Interviewer: What is the target?

Designer: A DUF433 domain-containing protein from Alkalilimnicola ehrlichii, or possibly just one domain of it. The binder is a nanobody.

Interviewer: The target sequence is: MPVIDRITSDPHILDGQPHIRGTQLTVRSIIDALIKYRNCERLLAEHPELDPEDVRAAAEFAANHADSRLAC

The starting nanobody, numbered sequentially rather than by an antibody scheme, is: EVQLVESGGGLVQPGGSLRLSCTASGMISSLNFMGWYRQAPGNQRELAATILFEFLGQYADSVKGRFTISRDKNTVYLQMNSLKPEDTAVYYCHLEELRLRGGNLDYWGQGTQVTVSS

Folding the sequences together gives this model.
């Protein structure tokens, strides 16, 4: 699934922060978890609401939006 | 498979500077850390600096403020300023690819000697 289909922004959800569609997990929080755990399987175990392709979508979103990265 | 080609290094006086570079080739997913580990004689290999994407750098406490890691796509650079004799080590380019399943893959360069001596 393309990044556009999994990542969404809504001004009424998390102050418009990009997040995984259908969840309140922001792209920023997923990236922070990747830095902390250095392991996708560990991240997915901590977040059963995510599927593995959600992690890929968040990473690709972050990589392509470096100048607009989530207040990092 | 991924191949890492690194360059830079050499002999420098204390207080001097060096810039290392490393280019990765091959099929690499977007989810990877690239950076540098170093190993002094008789010691274990330790992280010096690593970067996720082009902007999320992380550093060992011993090099913070003196080393700067940067990245342009598949090339990573380590600017090493205010070098000290204790920075003397072989510096290995490292790429850690995070896979959605099956665990991480690690790739290493051949190593580049950095010697800080008067």
């Amino acid at each position: 699934m393309p990044v556009i289909d999994r990542i969404t922004s809504d001004p009424h959800i998390l102050d418009g922060q990009p997040h995984i569609r259908g969840t309140q997990l922001t792209v920023r929080s997923i990236i922070d978890a990747l830095i902390k755990y250095r392991n996708c399987e560990r991240l997915l175990a901590e977040h059963p609401e995510l599927d593995p392709e959600d992690v890929r979508a968040a990473a690709e979103f972050a990589a392509n939006h470096a100048d607009s990265r989530l207040a990092c | 498979e991924v191949q890492l080609v690194e360059s830079g290094g050499g002999l420098v006086q204390p207080g001097g500077s060096l810039r290392l570079s490393c280019t990765a080739s091959g099929m690499i997913s977007s989810l990877n850390f690239m950076g540098w580990y170093r190993q002094a004689p008789g010691n274990q290999r330790e992280l010096a600096a690593t970067i996720l994407f082009e902007f999320l750098g992380q550093y060992a406490d011993s090099v913070k403020g003196r080393f700067t890691i940067s990245r342009d796509k598949n090339t990573v650079y380590l600017q090493m300023n205010s070098l000290k004799p204790e920075d003397t080590a072989v510096y290995y380019c490292h790429l850690e690819e995070l896979r959605l399943r099956g665990g991480n893959l690690d790739y290493w360069g051949q190593g580049t000697q950095v010697t800080v001596s008067s």

Where do they meet?

Designer: On a mostly helical surface of the target. It includes hydrophobic Ile31, Leu34 and Ile35, small Ala59, Ala62, Ala63 and Ala66, a patch around Cys40, Pro52 and Val55, and charged Arg38 and Glu41. Every structure and outcome here comes from prediction, with no binding measured.

Interviewer: Each trial is compared with the reference, the best design so far, beginning with the starting nanobody. What does p.Arg101Lys in CDR3 do?

Designer: It ranks about the same. Arginine only grazes the target's Glu41, and lysine, also long and positive, does likewise. Elsewhere, the binder's Gln58 loses its hydrogen bond to the target's Arg38 at no evident cost. The reference stays.

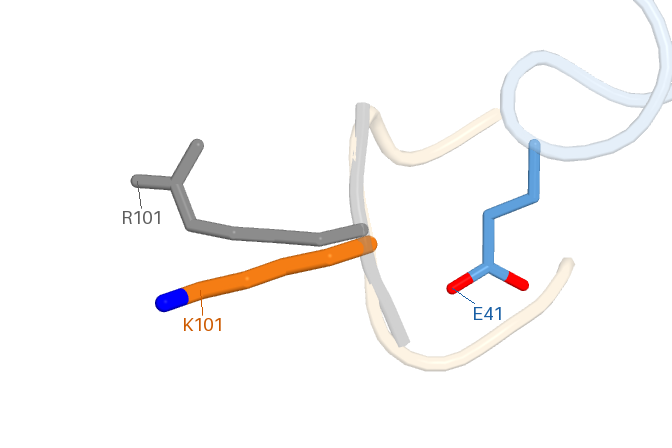
The p.Arg101Lys mutation near the target's Glu41, with the old side chain gray, the new one orange and target residues blue. Here and below, any dashes link polar atoms that lie close in one sampled model; only those that persist from model to model count as bonds in the text.

Interviewer: And p.Phe55Ala, in CDR2?

Designer: The calculation disfavors it. The phenylalanine ring rests against the target's Ala66, whereas alanine makes no lasting contact. Covering such a small target residue probably takes a binder side chain with more reach.

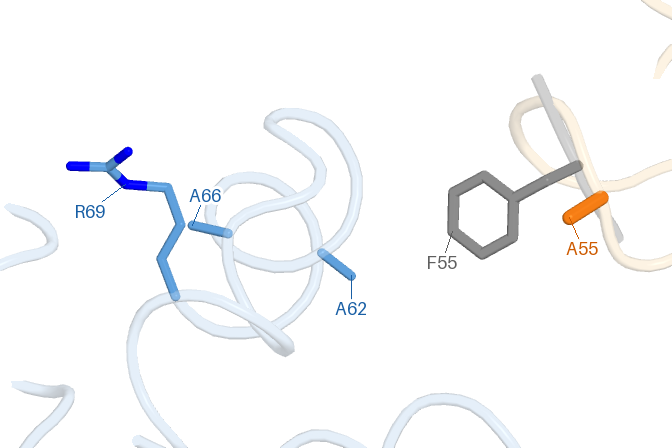
The p.Phe55Ala mutation with the target's Ala62, Ala66 and Arg69.

Interviewer: What happens with p.Glu96Lys in CDR3?

Designer: It ranks far worse. Glutamate forms a salt bridge with the target's Arg38, and with lysine the model cannot place the binder reliably. That leaves no new contacts to interpret, but repulsion between positive charges is a likely cause.

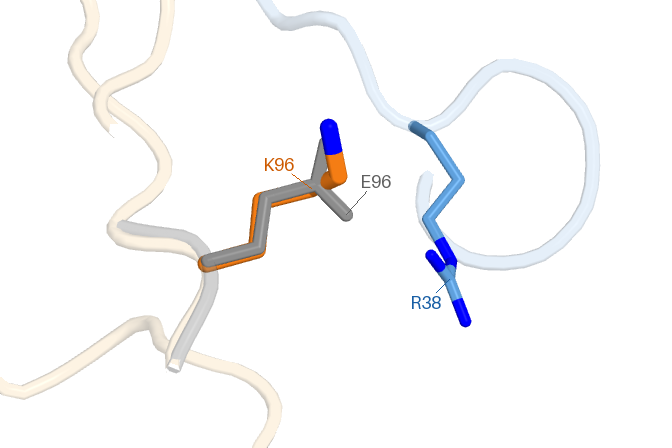
The p.Glu96Lys variant laid onto the reference's pose, beside the target's Arg38.

Interviewer: How about p.Leu56Trp in CDR2?

Designer: The ranking is essentially unchanged. Leucine lies against the target's Ile35, and tryptophan extends that contact to Ile31 and Leu70. Meanwhile, the binder's Phe53 loses Ile31, and its Gln58 loses the hydrogen bond to Arg38. The gains and losses may cancel, and leucine stays.

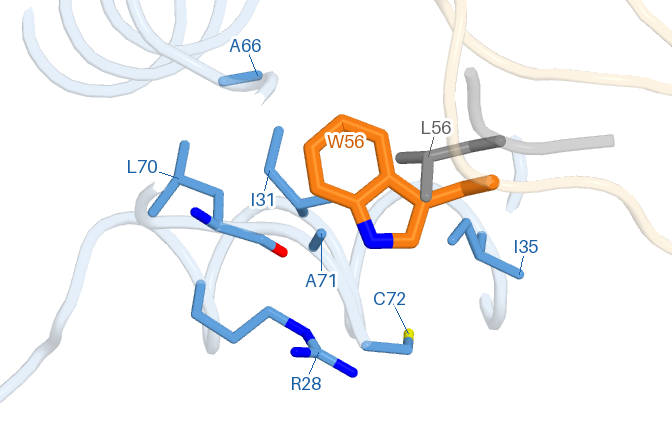
The p.Leu56Trp mutation with target residues including Ile31, Ile35 and Leu70.

Interviewer: Back in CDR3, what about p.Glu96Arg?

Designer: This is strongly disfavored by the calculation. The glutamate that pairs with the target's Arg38 is gone, and no dependable arrangement of the complex emerges. As with lysine, a long, positive side chain seems a poor neighbor for that arginine.

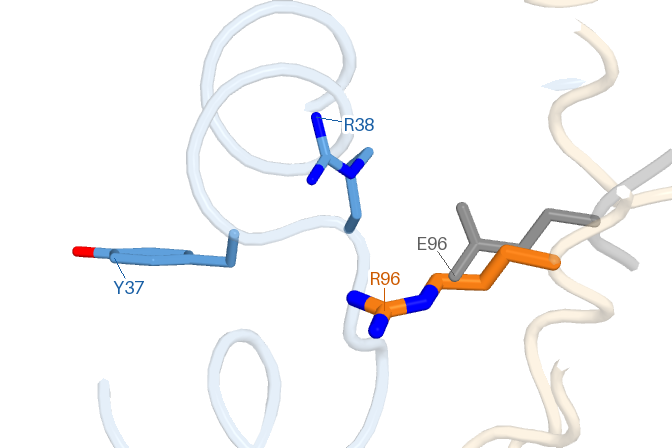
The p.Glu96Arg mutation with the target's Tyr37 and Arg38.

Interviewer: How does p.Arg101Thr fare?

Designer: It comes out level with the reference. Threonine is short and uncharged, yet it skims the target's Glu41 much as arginine does, suggesting that charge matters little here. The binder's Gln58 again drops its hydrogen bond to Arg38 without an apparent penalty. Arginine stays.

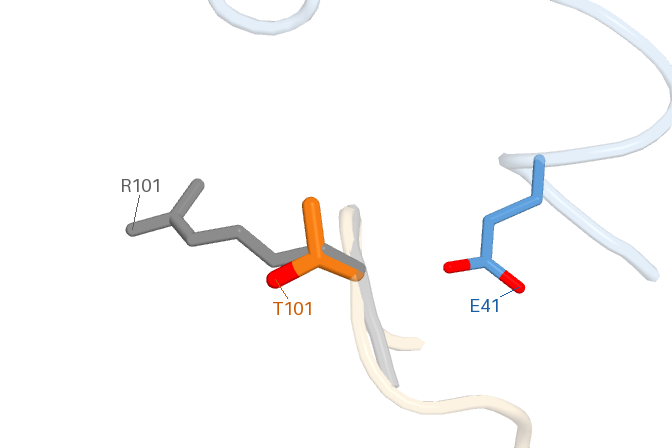
The p.Arg101Thr mutation near the target's Glu41.

Interviewer: Next door, what does p.Leu100Phe do?

Designer: It ranks worse. Leucine nestles against the target's Cys40, Pro52 and Val55. Phenylalanine keeps these and also reaches Arg56, so the contacts alone don't explain the drop. Perhaps the rigid, flat ring suits this patch less well than a branched chain.

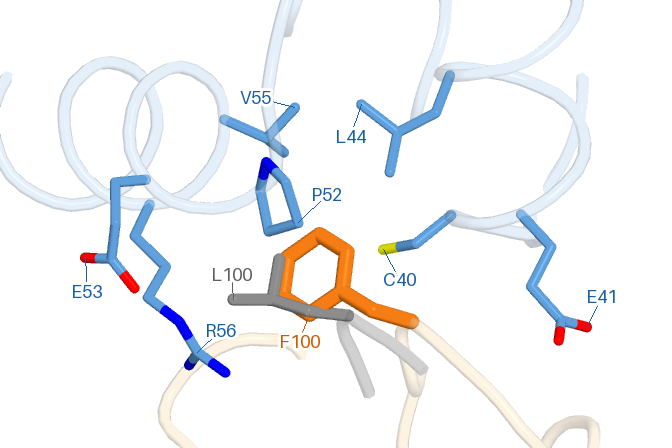
The p.Leu100Phe mutation with target residues including Cys40, Pro52, Val55 and Arg56.

Interviewer: And p.Arg99Leu, in the same loop?

Designer: The calculation has no real preference. Both residues make only marginal contact with the target's Cys40. Exchanging a charged side chain for a hydrophobic one probably matters little because this position is hardly engaged. The mutation is not kept.

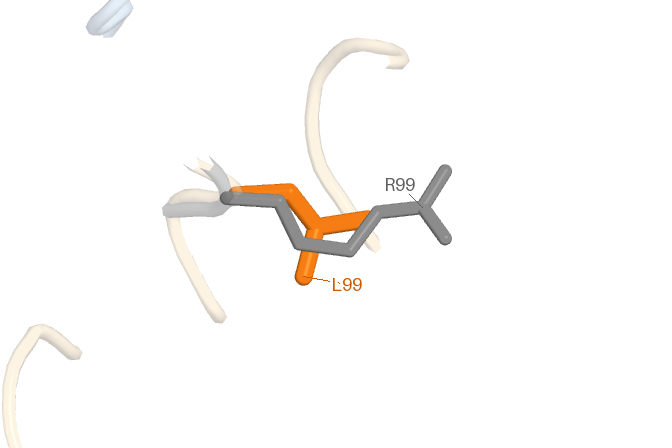
The p.Arg99Leu mutation, with no target residue close enough to be drawn.

Interviewer: What comes of p.Leu52Ile in CDR2?

Designer: A worse ranking. Either isomer touches the target's Ile35, but with isoleucine the binder's Leu31 loses the target's Leu34, and Gln58 loses its hydrogen bond to Arg38. Isoleucine branches closer to the backbone, which may shift the neighboring loops. The hydrogen bond alone is an unlikely explanation, since it also disappears in trials that rank unchanged.

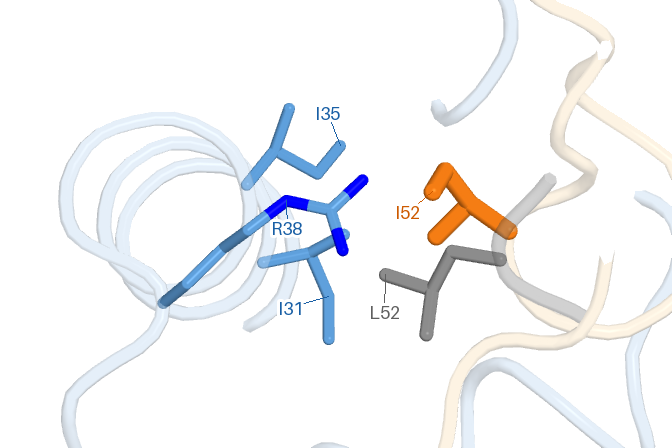
The p.Leu52Ile mutation with the target's Ile31, Ile35 and Arg38.

Interviewer: What about p.Gln58Trp, also in CDR2?

Designer: The calculation disfavors it heavily. Glutamine leans on the target's Ile35 and hydrogen-bonds to Arg38, while the tryptophan variant has no trustworthy placement. Since that bond seems dispensable, I suspect the large ring crowds this part of the interface.

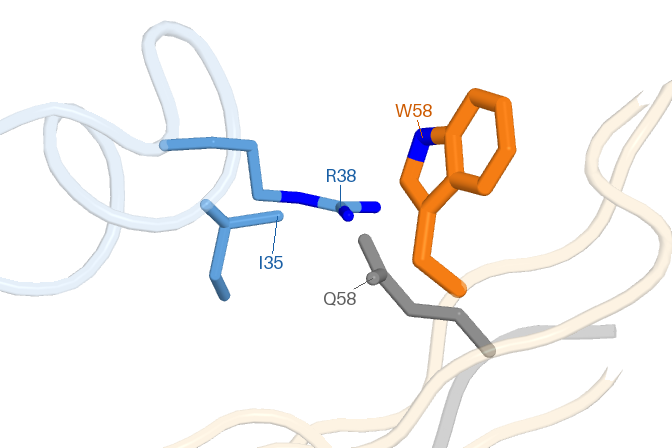
The p.Gln58Trp mutation with the target's Ile35 and Arg38.

Interviewer: In CDR1, how does p.Phe33Glu do?

Designer: It ranks far below the reference. Phenylalanine lies against the target's Ile35 and Arg38, and with glutamate the predicted docking becomes unreliable. An acid could in principle pair with the arginine, but this change probably sacrifices hydrophobic cover and puts a charge beside the isoleucine.

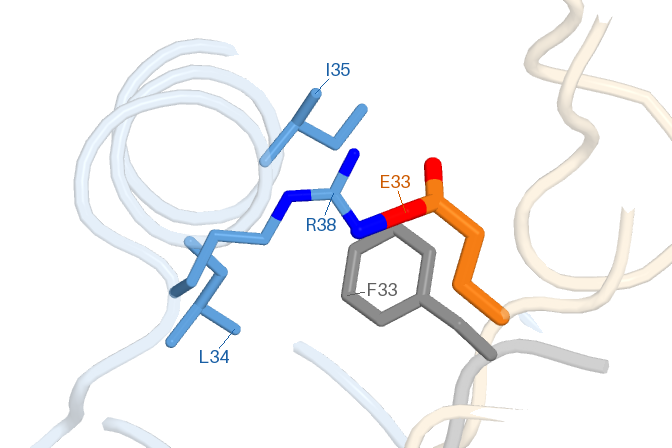
The p.Phe33Glu mutation with the target's Leu34, Ile35 and Arg38.

Interviewer: And p.Leu98Phe in CDR3?

Designer: That one is disfavored. Leucine sits against the target's Arg38, and phenylalanine adds Leu34 and Cys40. However, the binder's Phe53 loses contact with the target's Ala59. The extra bulk may gain local contact at the expense of the fit farther along the site.

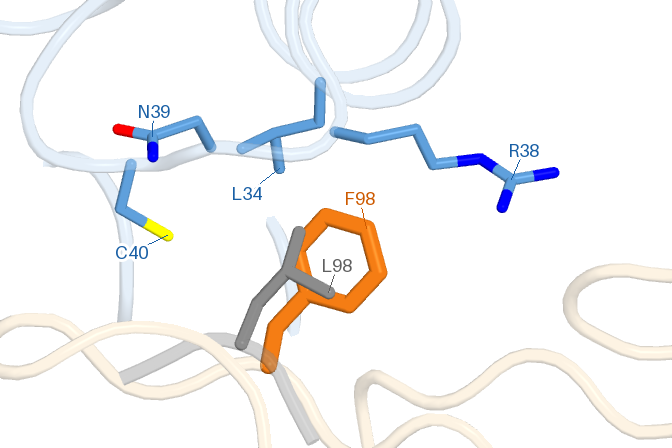
The p.Leu98Phe mutation with the target's Leu34, Arg38, Asn39 and Cys40.

Interviewer: What does p.Phe55Tyr do in CDR2?

Designer: It ranks better and becomes the reference. Tyrosine keeps phenylalanine's contact with the target's Ala66, also rests against Ala62, and hydrogen-bonds to the Ala62 backbone. The binder's Leu56 loses contact with Ile35, but the balance is still favorable. Alanine side chains cannot hydrogen-bond, so a ring tipped with a hydroxyl plausibly helps by covering them while engaging the backbone.

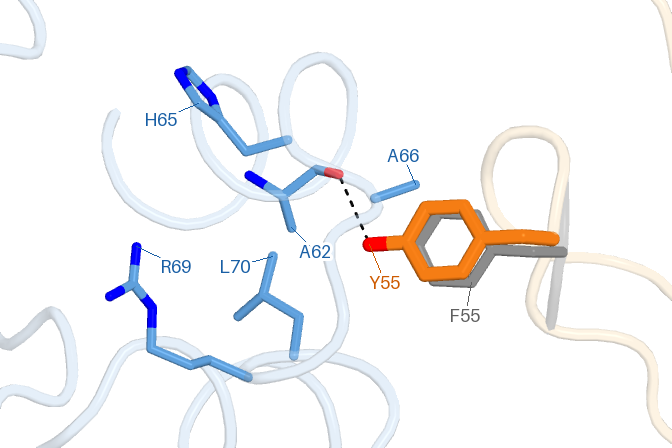
The p.Phe55Tyr mutation with target residues including Ala62 and Ala66.

Interviewer: With Tyr55 in place, what about p.Glu96Gln?

Designer: The calculation favors it, and the reference now carries both mutations. Glutamate's salt bridge to the target's Arg38 gives way to a faint touch from glutamine, while the binder's Arg101 gains contact with the target's Pro52. A partly buried charge is costly to strip of water, so a neutral residue of similar shape may let CDR3 settle better. This suggests that lysine and arginine suffer from their charge or length, rather than from the missing salt bridge.

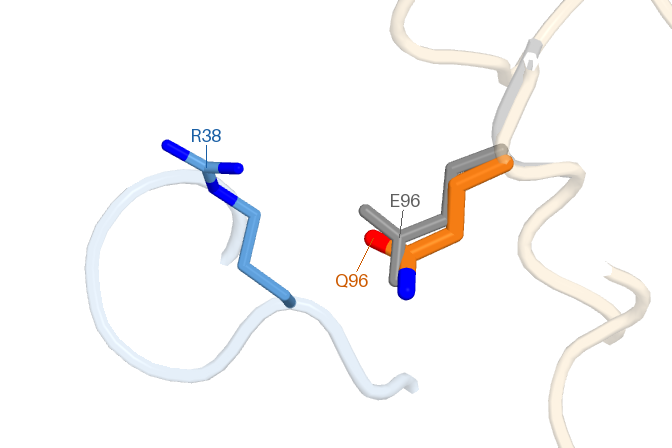
The p.Glu96Gln mutation beside the target's Arg38.

Interviewer: How does p.Thr50His in CDR2 compare?

Designer: It ranks much worse, so threonine stays. Threonine scarcely reaches the target's Arg38, whereas histidine presses against it and forms a hydrogen bond. Those contacts don't account for the result. One possibility is that the ring crowds an arginine already surrounded by binder residues.

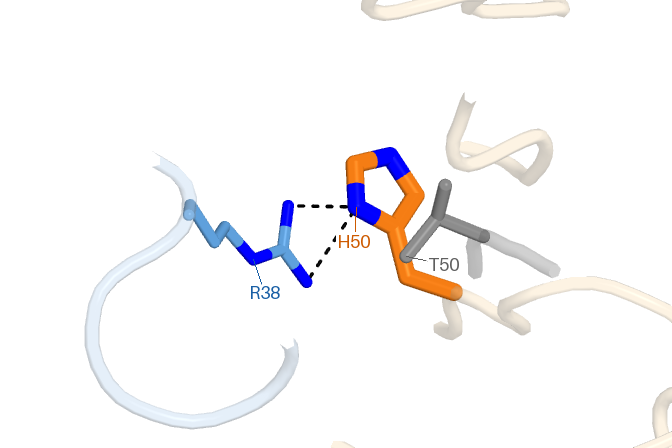
The p.Thr50His mutation beside the target's Arg38.

Interviewer: And p.Arg101Lys on the current reference?

Designer: It is neither favored nor disfavored. Here arginine rests against the target's Pro52, while lysine just brushes Glu41. Giving up the proline contact costs little, so that contact is unlikely to be the main benefit of p.Glu96Gln. Arginine is retained.

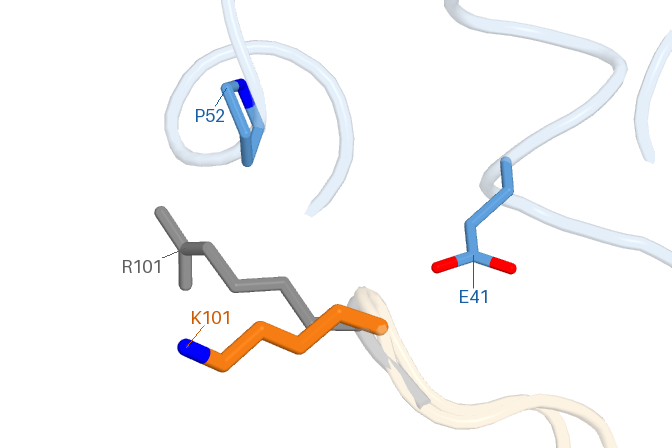
The p.Arg101Lys mutation with the target's Glu41 and Pro52.

Interviewer: Which design is best overall?

Designer: The one carrying p.Phe55Tyr and p.Glu96Gln. It ranks far better than the start, though its predicted interface is only moderately confident. Its sequence is: EVQLVESGGGLVQPGGSLRLSCTASGMISSLNFMGWYRQAPGNQRELAATILFEYLGQYADSVKGRFTISRDKNTVYLQMNSLKPEDTAVYYCHLQELRLRGGNLDYWGQGTQVTVSS

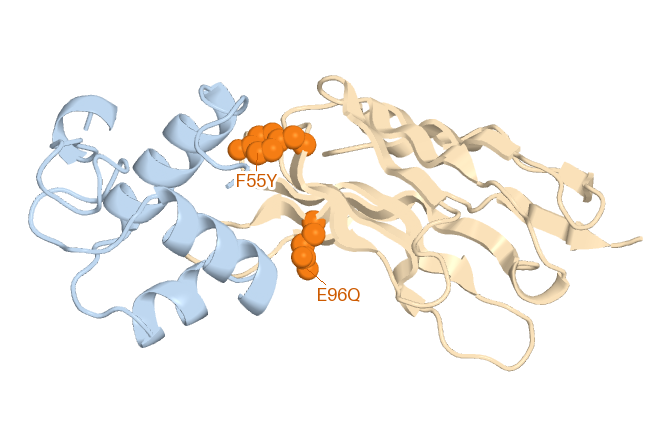
The whole final complex, with the target pale blue, the binder pale orange and side chains that differ from the start as orange spheres.

Interviewer: So what does this target want from a binder?

Designer: The predictions favor close-fitting hydrophobic cover with a few polar anchors. The binder's Phe33, Leu52 and Gln58 gather around the target's Ile35, as does Leu56 in the final model. Leu98 meets the target's Arg38 and Cys40, and Leu100 covers Cys40, Pro52 and Val55. Leucine is preferred to isoleucine at binder position 52, and to phenylalanine at 98 and 100.

Along the target's alanine-rich stretch, tyrosine is favored at binder position 55, where it can bond to the Ala62 backbone. The binder's Leu31 and Phe53 also cover this stretch, Gly102 bonds through its backbone to Glu41, and Asn104 bonds to the Arg38 backbone, though none of these binder residues is varied. Binder positions 56, 99 and 101 tolerate the changes tried without improving.

Around the target's Arg38, the calculation prefers neutral glutamine at binder position 96, an aromatic ring over an acid at 33, and modest side chains at 50 and 58. It argues against positive charge at 96, bulky rings at 50 or 58, and trimming position 55 to alanine. On this surface, the predictions seem to reward fit more than added contacts.